The binder covers a mostly helical surface of the UPF0178 protein Bcer98_3021 from Bacillus cytotoxicus, where an acidic patch lies alongside leucines, tyrosines and several basic side chains. It is a 125-residue nanobody that meets this surface with both its CDR loops and its framework.

Target sequence: MQNISKILVDADACPVKDEIVQIGTKFHVEILFVASYAHRSRKQQGNWIYVDSEQDEVDFYIYKHAKATDLVITQDMGLAGLLVKKGVYVLSPRGKFVTDEQMDTILYSRYVSAKLRRQGTYTKGPKSFSKQDRQSFLTSLEKILSNYKGIL

Starting nanobody: EVQLVESGGGVVQPGGSLRLSCAASGFTLGRYSMYWYRQAAGIERELIAYIYRNIATNYVDSVKGRFTISRDNSENTMYLQMNSLRAEDTGLYYCARDAGGADGSSREFGNPDHWGQGTLVTVSS

Predicted structure:
Amino acid sequence: MQNISKILVDADACPVKDEIVQIGTKFHVEILFVASYAHRSRKQQGNWIYVDSEQDEVDFYIYKHAKATDLVITQDMGLAGLLVKKGVYVLSPRGKFVTDEQMDTILYSRYVSAKLRRQGTYTKGPKSFSKQDRQSFLTSLEKILSNYKGIL
Amino acid sequence: EVQLVESGGGVVQPGGSLRLSCAASGFTLGRYSMYWYRQAAGIERELIAYIYRNIATNYVDSVKGRFTISRDNSENTMYLQMNSLRAEDTGLYYCARDAGGADGSSREFGNPDHWGQGTLVTVSS
């Protein structure tokens, strides 16, 4: 059984930073928040890596430094698709564990939604981040770290 | 106006090679994630390869190792190099642009908003 070595967080738009610190500390997992300098703040918990504010620099850093023993938290499904091909564990801020098997379904679903919109058929956009999303994230992160760290 | 024009399709024998082009106008191709899809007769389009922004490329298993996606930002053109072609590769090949733009909005990755007309590839003896 493989332990999670560290958590890398796509932090520029992450709504669950406090939850990540809470659960990661409970399971004694190293946490690295990756953000652009444009989002730097003087009051931030945890270990932060700041990169240039140019497009893609956060994603490039995460892609380059994530290893198969790591967990990445991101809601970007393009980055997720690249990471799962490297064997990296991926969890969305809404609590969805992303696997390589699921990527085909995710991308197909998005293709269908785009096709329906071109034909004038309404499809739902993303709903706002809710308390239930936050709880789902907490539950999923605890489950992953319990399974891979051997701690209950 | 955003336009994508595919070219380079044709008839080729099994084991042969083709290079498809996707010429873009009305936007800077290098600032977007870009896709290649293909469509066999009577089947829905399938994603086969993409470039994720400036970071990396990805491929479905059926083409991995045989197809290479690339782009030339000075020509505003994306390419698909297809080697070791097989009969099941026959179909209409489309390039597409991701709806997420140069402003870094990528929440909708996998959501193509503009398509070319397609270029036909026929693999037959």
């Amino acid at each position: 059984m493989q332990n999670i070595s560290k958590i890398l967080v796509d932090a520029d738009a992450c709504p669950v930073k406090d939850e990540i610190v809470q659960i990661g500390t409970k399971f004694h997992v190293e946490i690295l928040f990756v953000a652009s300098y444009a989002h730097r703040s003087r009051k931030q918990q945890g270990n932060w890596i700041y990169v240039d504010s140019e497009q893609d620099e956060v994603d490039f850093y995460i892609y380059k430094h994530a290893k198969a023993t790591d967990l990445v938290i991101t809601q970007d499904m393009g980055l997720a698709g690249l990471l799962v091909k490297k064997g990296v564990y991926v969890l969305s801020p809404r609590g969805k564990f992303v696997t390589d098997e699921q990527m085909d379904t995710i991308l197909y679903s998005r293709y269908v939604s785009a096709k329906l919109r071109r034909q004038g058929t309404y499809t739902k956009g993303p709903k706002s981040f809710s308390k239930q999303d936050r709880q789902s994230f907490l539950t999923s992160l605890e489950k992953i770290l319990s399974n891979y760290k051997g701690i209950l | 106006e955003v336009q994508l024009v595919e070219s380079g399709g044709g008839v080729v024998q099994p084991g042969g090679s083709l290079r498809l082009s996707c010429a873009a106008s009305g936007f800077t191709l290098g600032r977007y994630s870009m896709y290649w899809y293909r469509q066999a007769a009577g089947i829905e389009r399938e994603l086969i390869a993409y470039i994720y922004r400036n970071i990396a490329t990805n491929y479905v298993d059926s083409v991995k190792g045989r197809f290479t996606i690339s782009r030339d930002n000075s020509e505003n053109t994306m390419y698909l190099q297809m080697n070791s072609l097989r009969a099941e590769d026959t179909g209409l090949y489309y390039c597409a642009r991701d709806a997420g733009g140069a402003d870094g909005s990528s929440r909708e990755f996998g959501n193509p908003d503009h398509w070319g007309q397609g270029t036909l590839v026929t693999v037959s003896s």

Every structure here is predicted, and each binding outcome is computed from those structures rather than measured. Numbering is sequential along each chain, not by an antibody scheme.

## Round 1: G110N and P112Y

The binder's CDR3 changes from G to N at position 110 and P to Y at position 112. G110 only grazes target L107, R110 and Y111, and P112 grazes target Y111, A114 and R118. The pair probably leaves predicted binding about as tight as before, so the start remains the running best.

Binder N110 hydrogen-bonds to target R110, and binder Y112 rests against target R110 and Y111. Binder F109, however, loses target G78 and L107, which may cancel the gain.

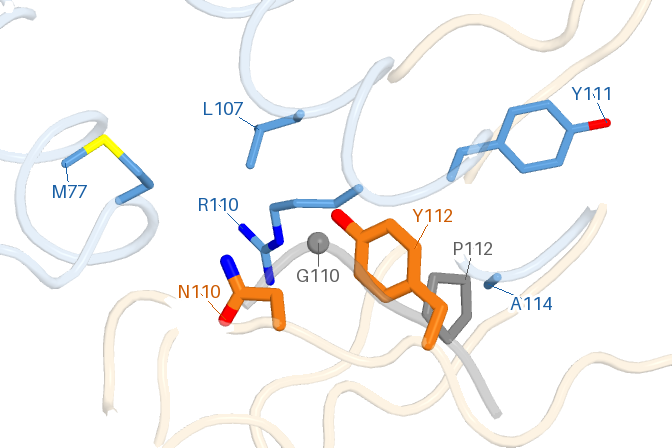
G110N and P112Y near target L107, R110 and Y111, with old side chains gray, new ones orange and target residues blue. Throughout, dashed lines are the polar contacts of just the one model drawn; the text counts only contacts that most of the models share.

## Round 2: N54R and S105R

The mutations are N to R at position 54 in CDR2 and S to R at position 105 in CDR3. N54 brushes target D56, while S105 has no lasting contact. With both in place, the nanobody is predicted to bind better and becomes the running best.

R54 forms salt bridges with target D56 and E57 and hydrogen-bonds to the backbone of target Q55. R105 pairs with target D10 and D12. Long, positive side chains plausibly suit these carboxylates, though this round cannot divide the credit.

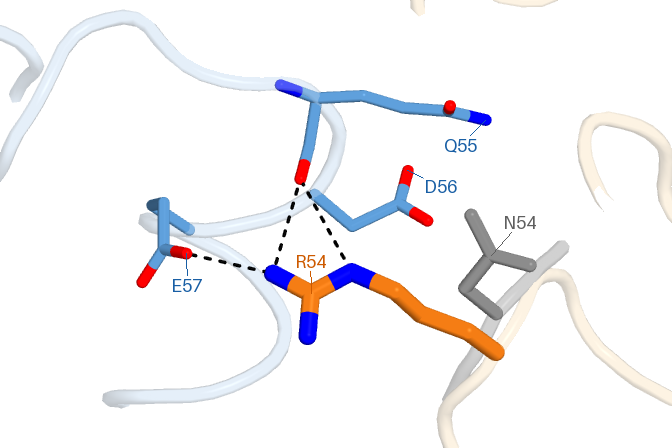
N54R beside target Q55, D56 and E57.

## Round 3: I55F and G110E

The binder takes I to F at position 55 and G to E at position 110. I55 lies against target D59, F60 and Y63, and G110 skims target L107, R110 and Y111. Modelled binding strength seems lower than for the running best, and the pair is dropped.

F55 keeps the same partners, but E110 sits near the like charge of target D76, and the pose shifts. Repulsion is a reasonable explanation, although the bulkier ring may contribute.

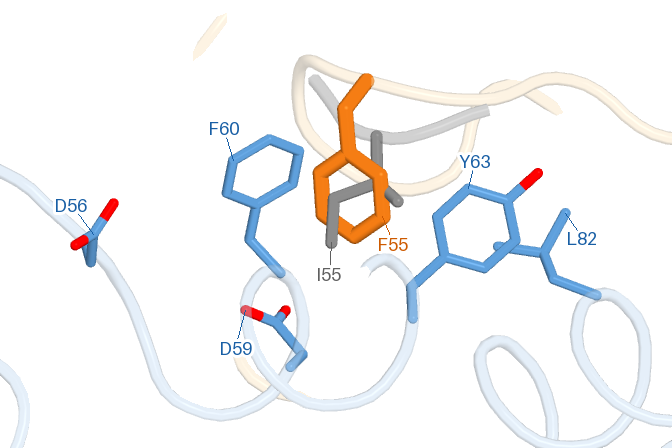
I55F with target D59, F60 and Y63.

## Round 4: R105G

R to G at position 105 removes the binder side chain that pairs with target D10 and D12. The computed outcome is a less stable complex, so R105 stays.

Glycine makes only glancing contact with target Q55, and binder E44 also loses its salt bridge to target K115. As a lone mutation, this suggests that the arginine's charge pairing helps hold the interface.

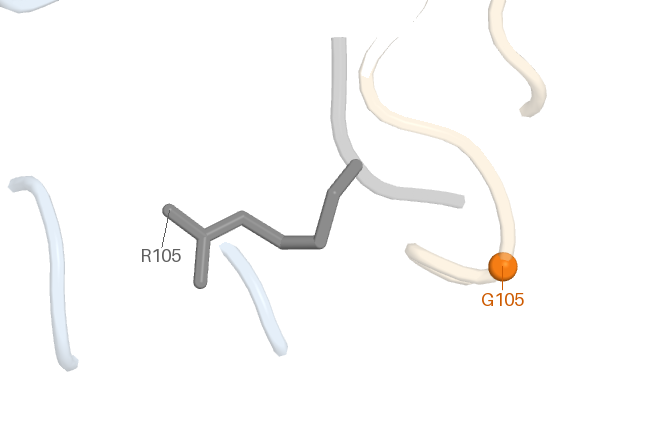
R105G, with the old binder laid onto the new pose.

## Round 5: A102H

CDR3 changes from A to H at position 102, where the alanine's backbone hydrogen-bonds to target Q55. In the model, this probably leaves the nanobody binding just as tightly, and the running best stands.

H102 finds no steady partner. Elsewhere, binder R107 gains contact with target D76 but loses a backbone hydrogen bond to target R110, so the loop appears to trade contacts without net benefit.

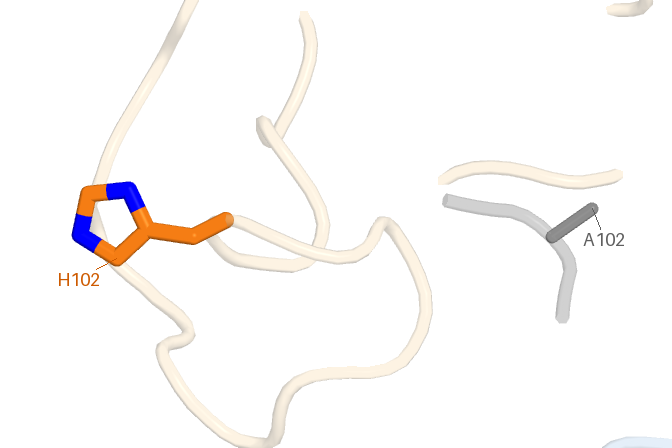
A102H, with the old binder superimposed on the new pose.

## Round 6: Y52T and T57L

CDR2 takes Y to T at position 52 and T to L at position 57. Y52 hydrogen-bonds to target D59 and D76 and nestles against G78, L79 and L82; binder T57 just reaches that L82. With these mutations, the nanobody is expected to bind far worse, and neither is kept.

The variant has no reliable pose from which to read contacts. Loss of the well-connected tyrosine is the likelier cause, but the pair does not isolate it.

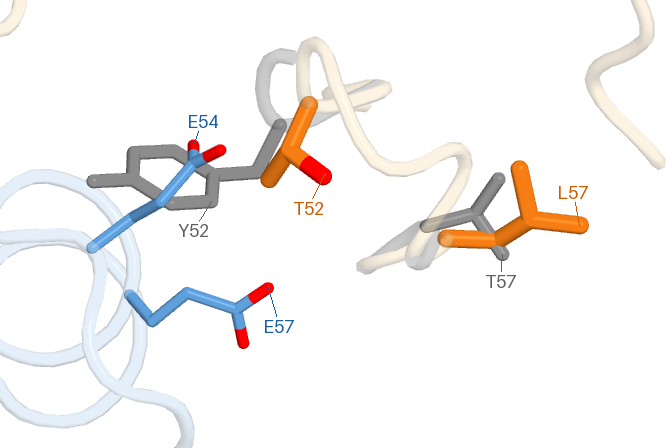
Y52T and T57L with target E54 and E57, the old binder laid onto the new pose.

## Round 7: A56W and A102T

The binder changes from A to W at position 56 and A to T at position 102. A56 sits against target Y63 and L82, and the A102 backbone bonds to target Q55. Predicted binding strength falls far below that of the running best, which is retained.

The model cannot place this variant with confidence. Since position 102 tolerates histidine, suspicion falls on tryptophan, which may be too large for the space alanine occupies.

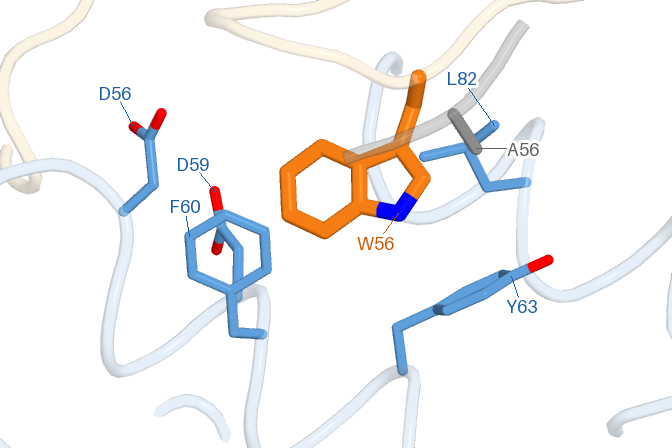
A56W near target F60, Y63 and L82.

## Round 8: A102L

A to L at position 102 again replaces the binder alanine whose backbone bonds to target Q55. The modelled outcome is a complex of about the same stability, and alanine stays.

Leucine leans on target Q55 and D56, while binder R31 loses its backbone hydrogen bond to Q55 and binder R53 its salt bridge to D56. These changes may offset each other.

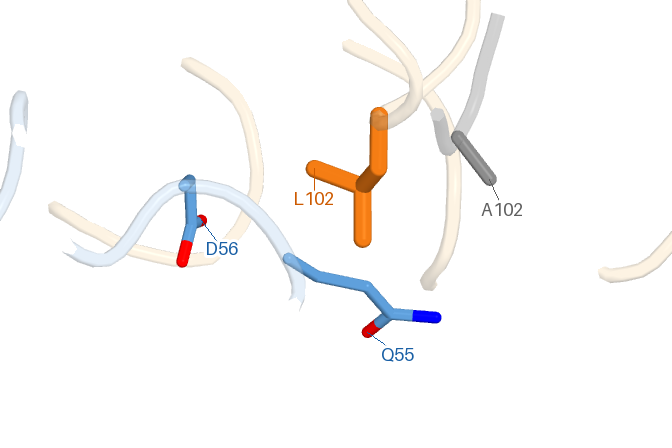
A102L beside target Q55 and D56.

## Round 9: Y52E

Y to E at position 52 replaces the binder tyrosine that bonds to target D59 and D76 and covers G78, L79 and L82. This probably leaves predicted binding far weaker, so Y52 is retained.

No dependable pose emerges. Glutamate presumably fails twice over, removing the ring from a nonpolar patch and offering negative charge to aspartates that had a hydrogen-bond donor.

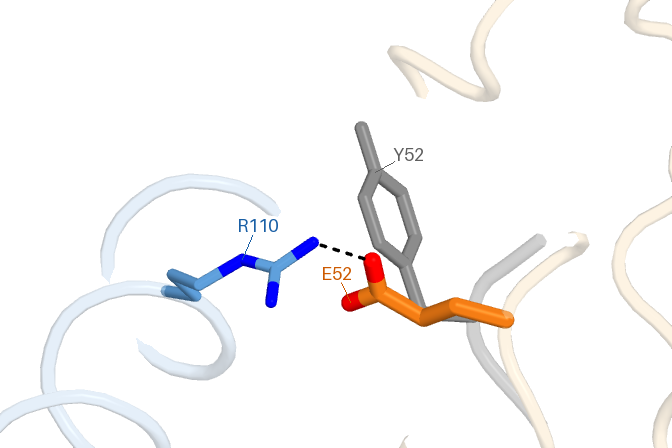
Y52E with target R110, the old binder laid onto the new pose.

## Round 10: A56G

A to G at position 56 removes the binder methyl group that meets target Y63 and L82. With glycine in place, the nanobody is predicted to bind better and becomes the running best.

G56 hardly reaches target L82, but other contacts form. Binder I55 now meets L82, binder Y50 meets target G78, and the binder's T57 backbone hydrogen-bonds to target K85. Binder N58 and D61 lose their contacts with K85. Glycine may let CDR2 settle more snugly, which also fits the result with tryptophan.

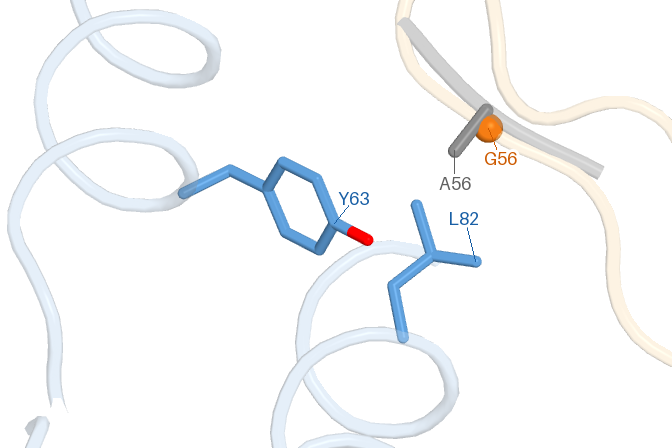
A56G with target Y63 and L82.

## Round 11: R53G

The mutation is R to G at position 53, where the binder's arginine forms salt bridges with target D56 and D59. Computed binding strength seems slightly higher than for the running best, and the mutation is carried forward.

G53 only brushes target D56, while the backbone of binder R54 gains a hydrogen bond to it. The contacts do not fully explain why losing salt bridges helps; added backbone freedom may compensate.

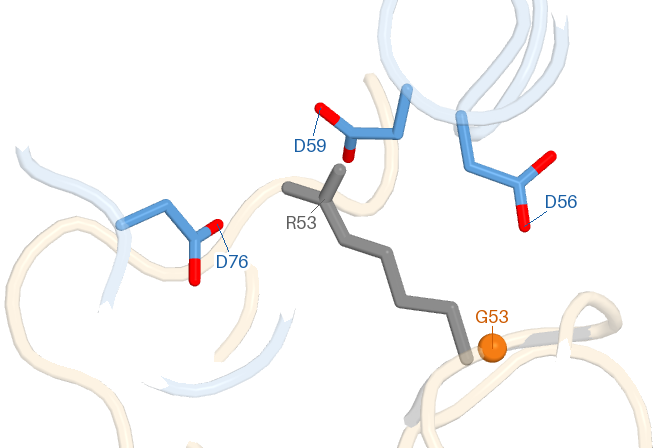
R53G near target D56, D59 and D76.

## Round 12: G56A and R105S

The binder takes G to A at position 56 and R to S at position 105. G56 grazes target L82, and R105 now pairs with target D10, D12 and D59. The predicted outcome is a much less stable complex, so the running best holds.

A56 regains target Y63 and L82, S105 has no stable partner, and binder Y50 and I55 lose the packing gained in round 10. Rounds 4 and 10 suggest that both mutations contribute.

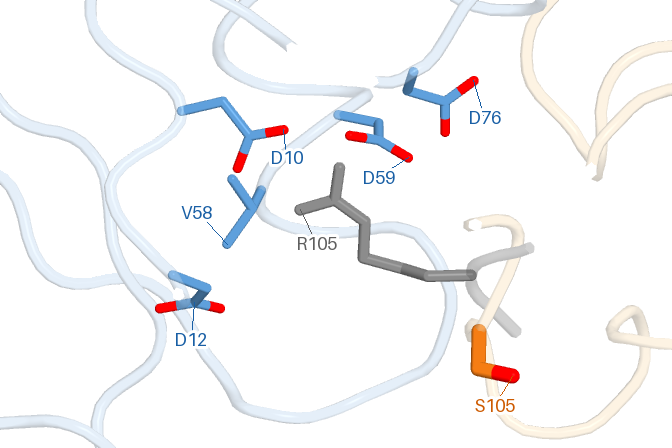
R105S with target D10, D12 and D59.

## Round 13: Y50H and F109T

The binder changes from Y to H at position 50 and F to T at position 109. Y50 rests on target G78 and hydrogen-bonds to its backbone, while F109 lies against target G78 and L107. Together, the mutations probably leave modelled binding far weaker, and both are dropped.

The pose is too uncertain to interpret. Smaller, more polar side chains may fail to cover the surface around target G78, but neither mutation can be blamed individually.

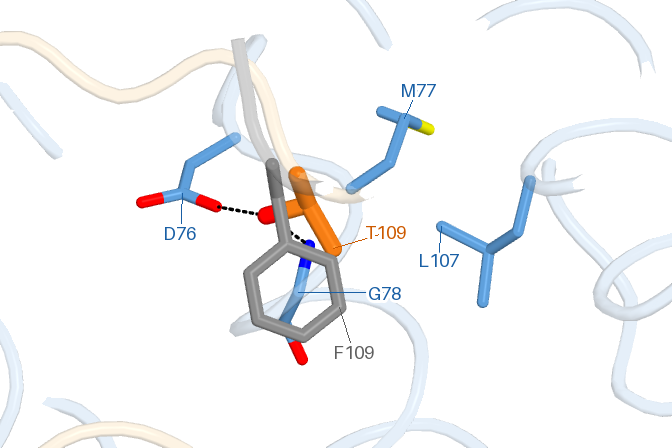
F109T near target M77, G78 and L107.

## Round 14: E108D

E to D at position 108 shortens a binder side chain that pairs with target R117. With aspartate in place, the nanobody is expected to bind about the same, and E108 stays.

D108 keeps that salt bridge and adds one to target R110, while binder E44 loses its packing against target Y111. Either acid apparently suits this basic patch.

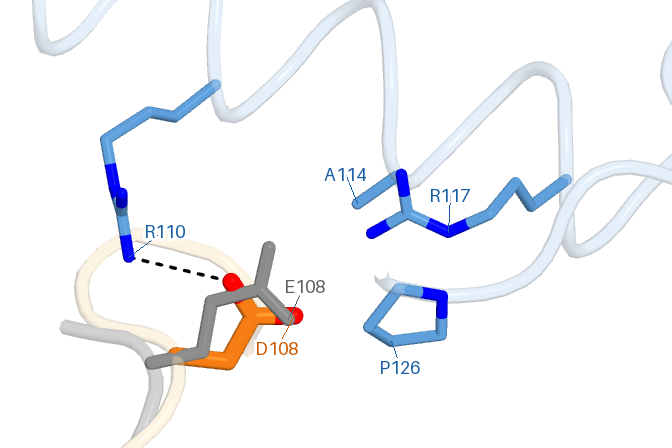
E108D with target R110, A114 and R117.

## The resulting design

The best design overall comes from round 11 and carries R53G, N54R, A56G and S105R. It is predicted to bind far better than the start, with a confidently modelled interface.

Final nanobody: EVQLVESGGGVVQPGGSLRLSCAASGFTLGRYSMYWYRQAAGIERELIAYIYGRIGTNYVDSVKGRFTISRDNSENTMYLQMNSLRAEDTGLYYCARDAGGADGRSREFGNPDHWGQGTLVTVSS

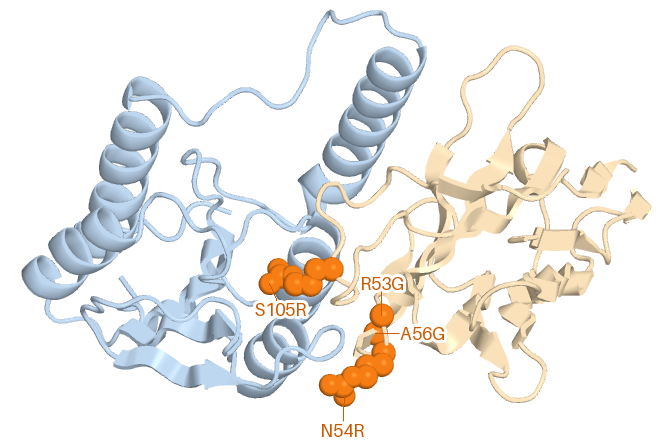
The final complex, with the target pale blue, the binder pale orange and side chains that differ from the start as orange spheres.

The predictions favor positive charge placed to reach the target's acidic patch. Binder R105, facing target D10, D12 and D59, has the clearest support. Binder R54 pairs with target D56 and E57 but is never tested alone. Placement seems to matter more than total charge, since glycine slightly outperforms arginine at binder position 53.

They also favor tyrosine at binder position 52, with its hydroxyl at target D59 and D76 and its ring over G78, L79 and L82. Nearby, the binder does best with glycine at 56, and paired mutations tentatively support keeping Y50, I55 and F109. Its framework residues Y37, E44, R45, L47 and W115 cover the target helix from L107 to K115, though none is varied.

Binder position 102 accepts alanine, histidine or leucine, and 108 accepts either acid. The predictions argue against acid at binder position 52 or losing the arginine at 105 and, less certainly, against bulk at 56 or a negative charge at 110, near target D76.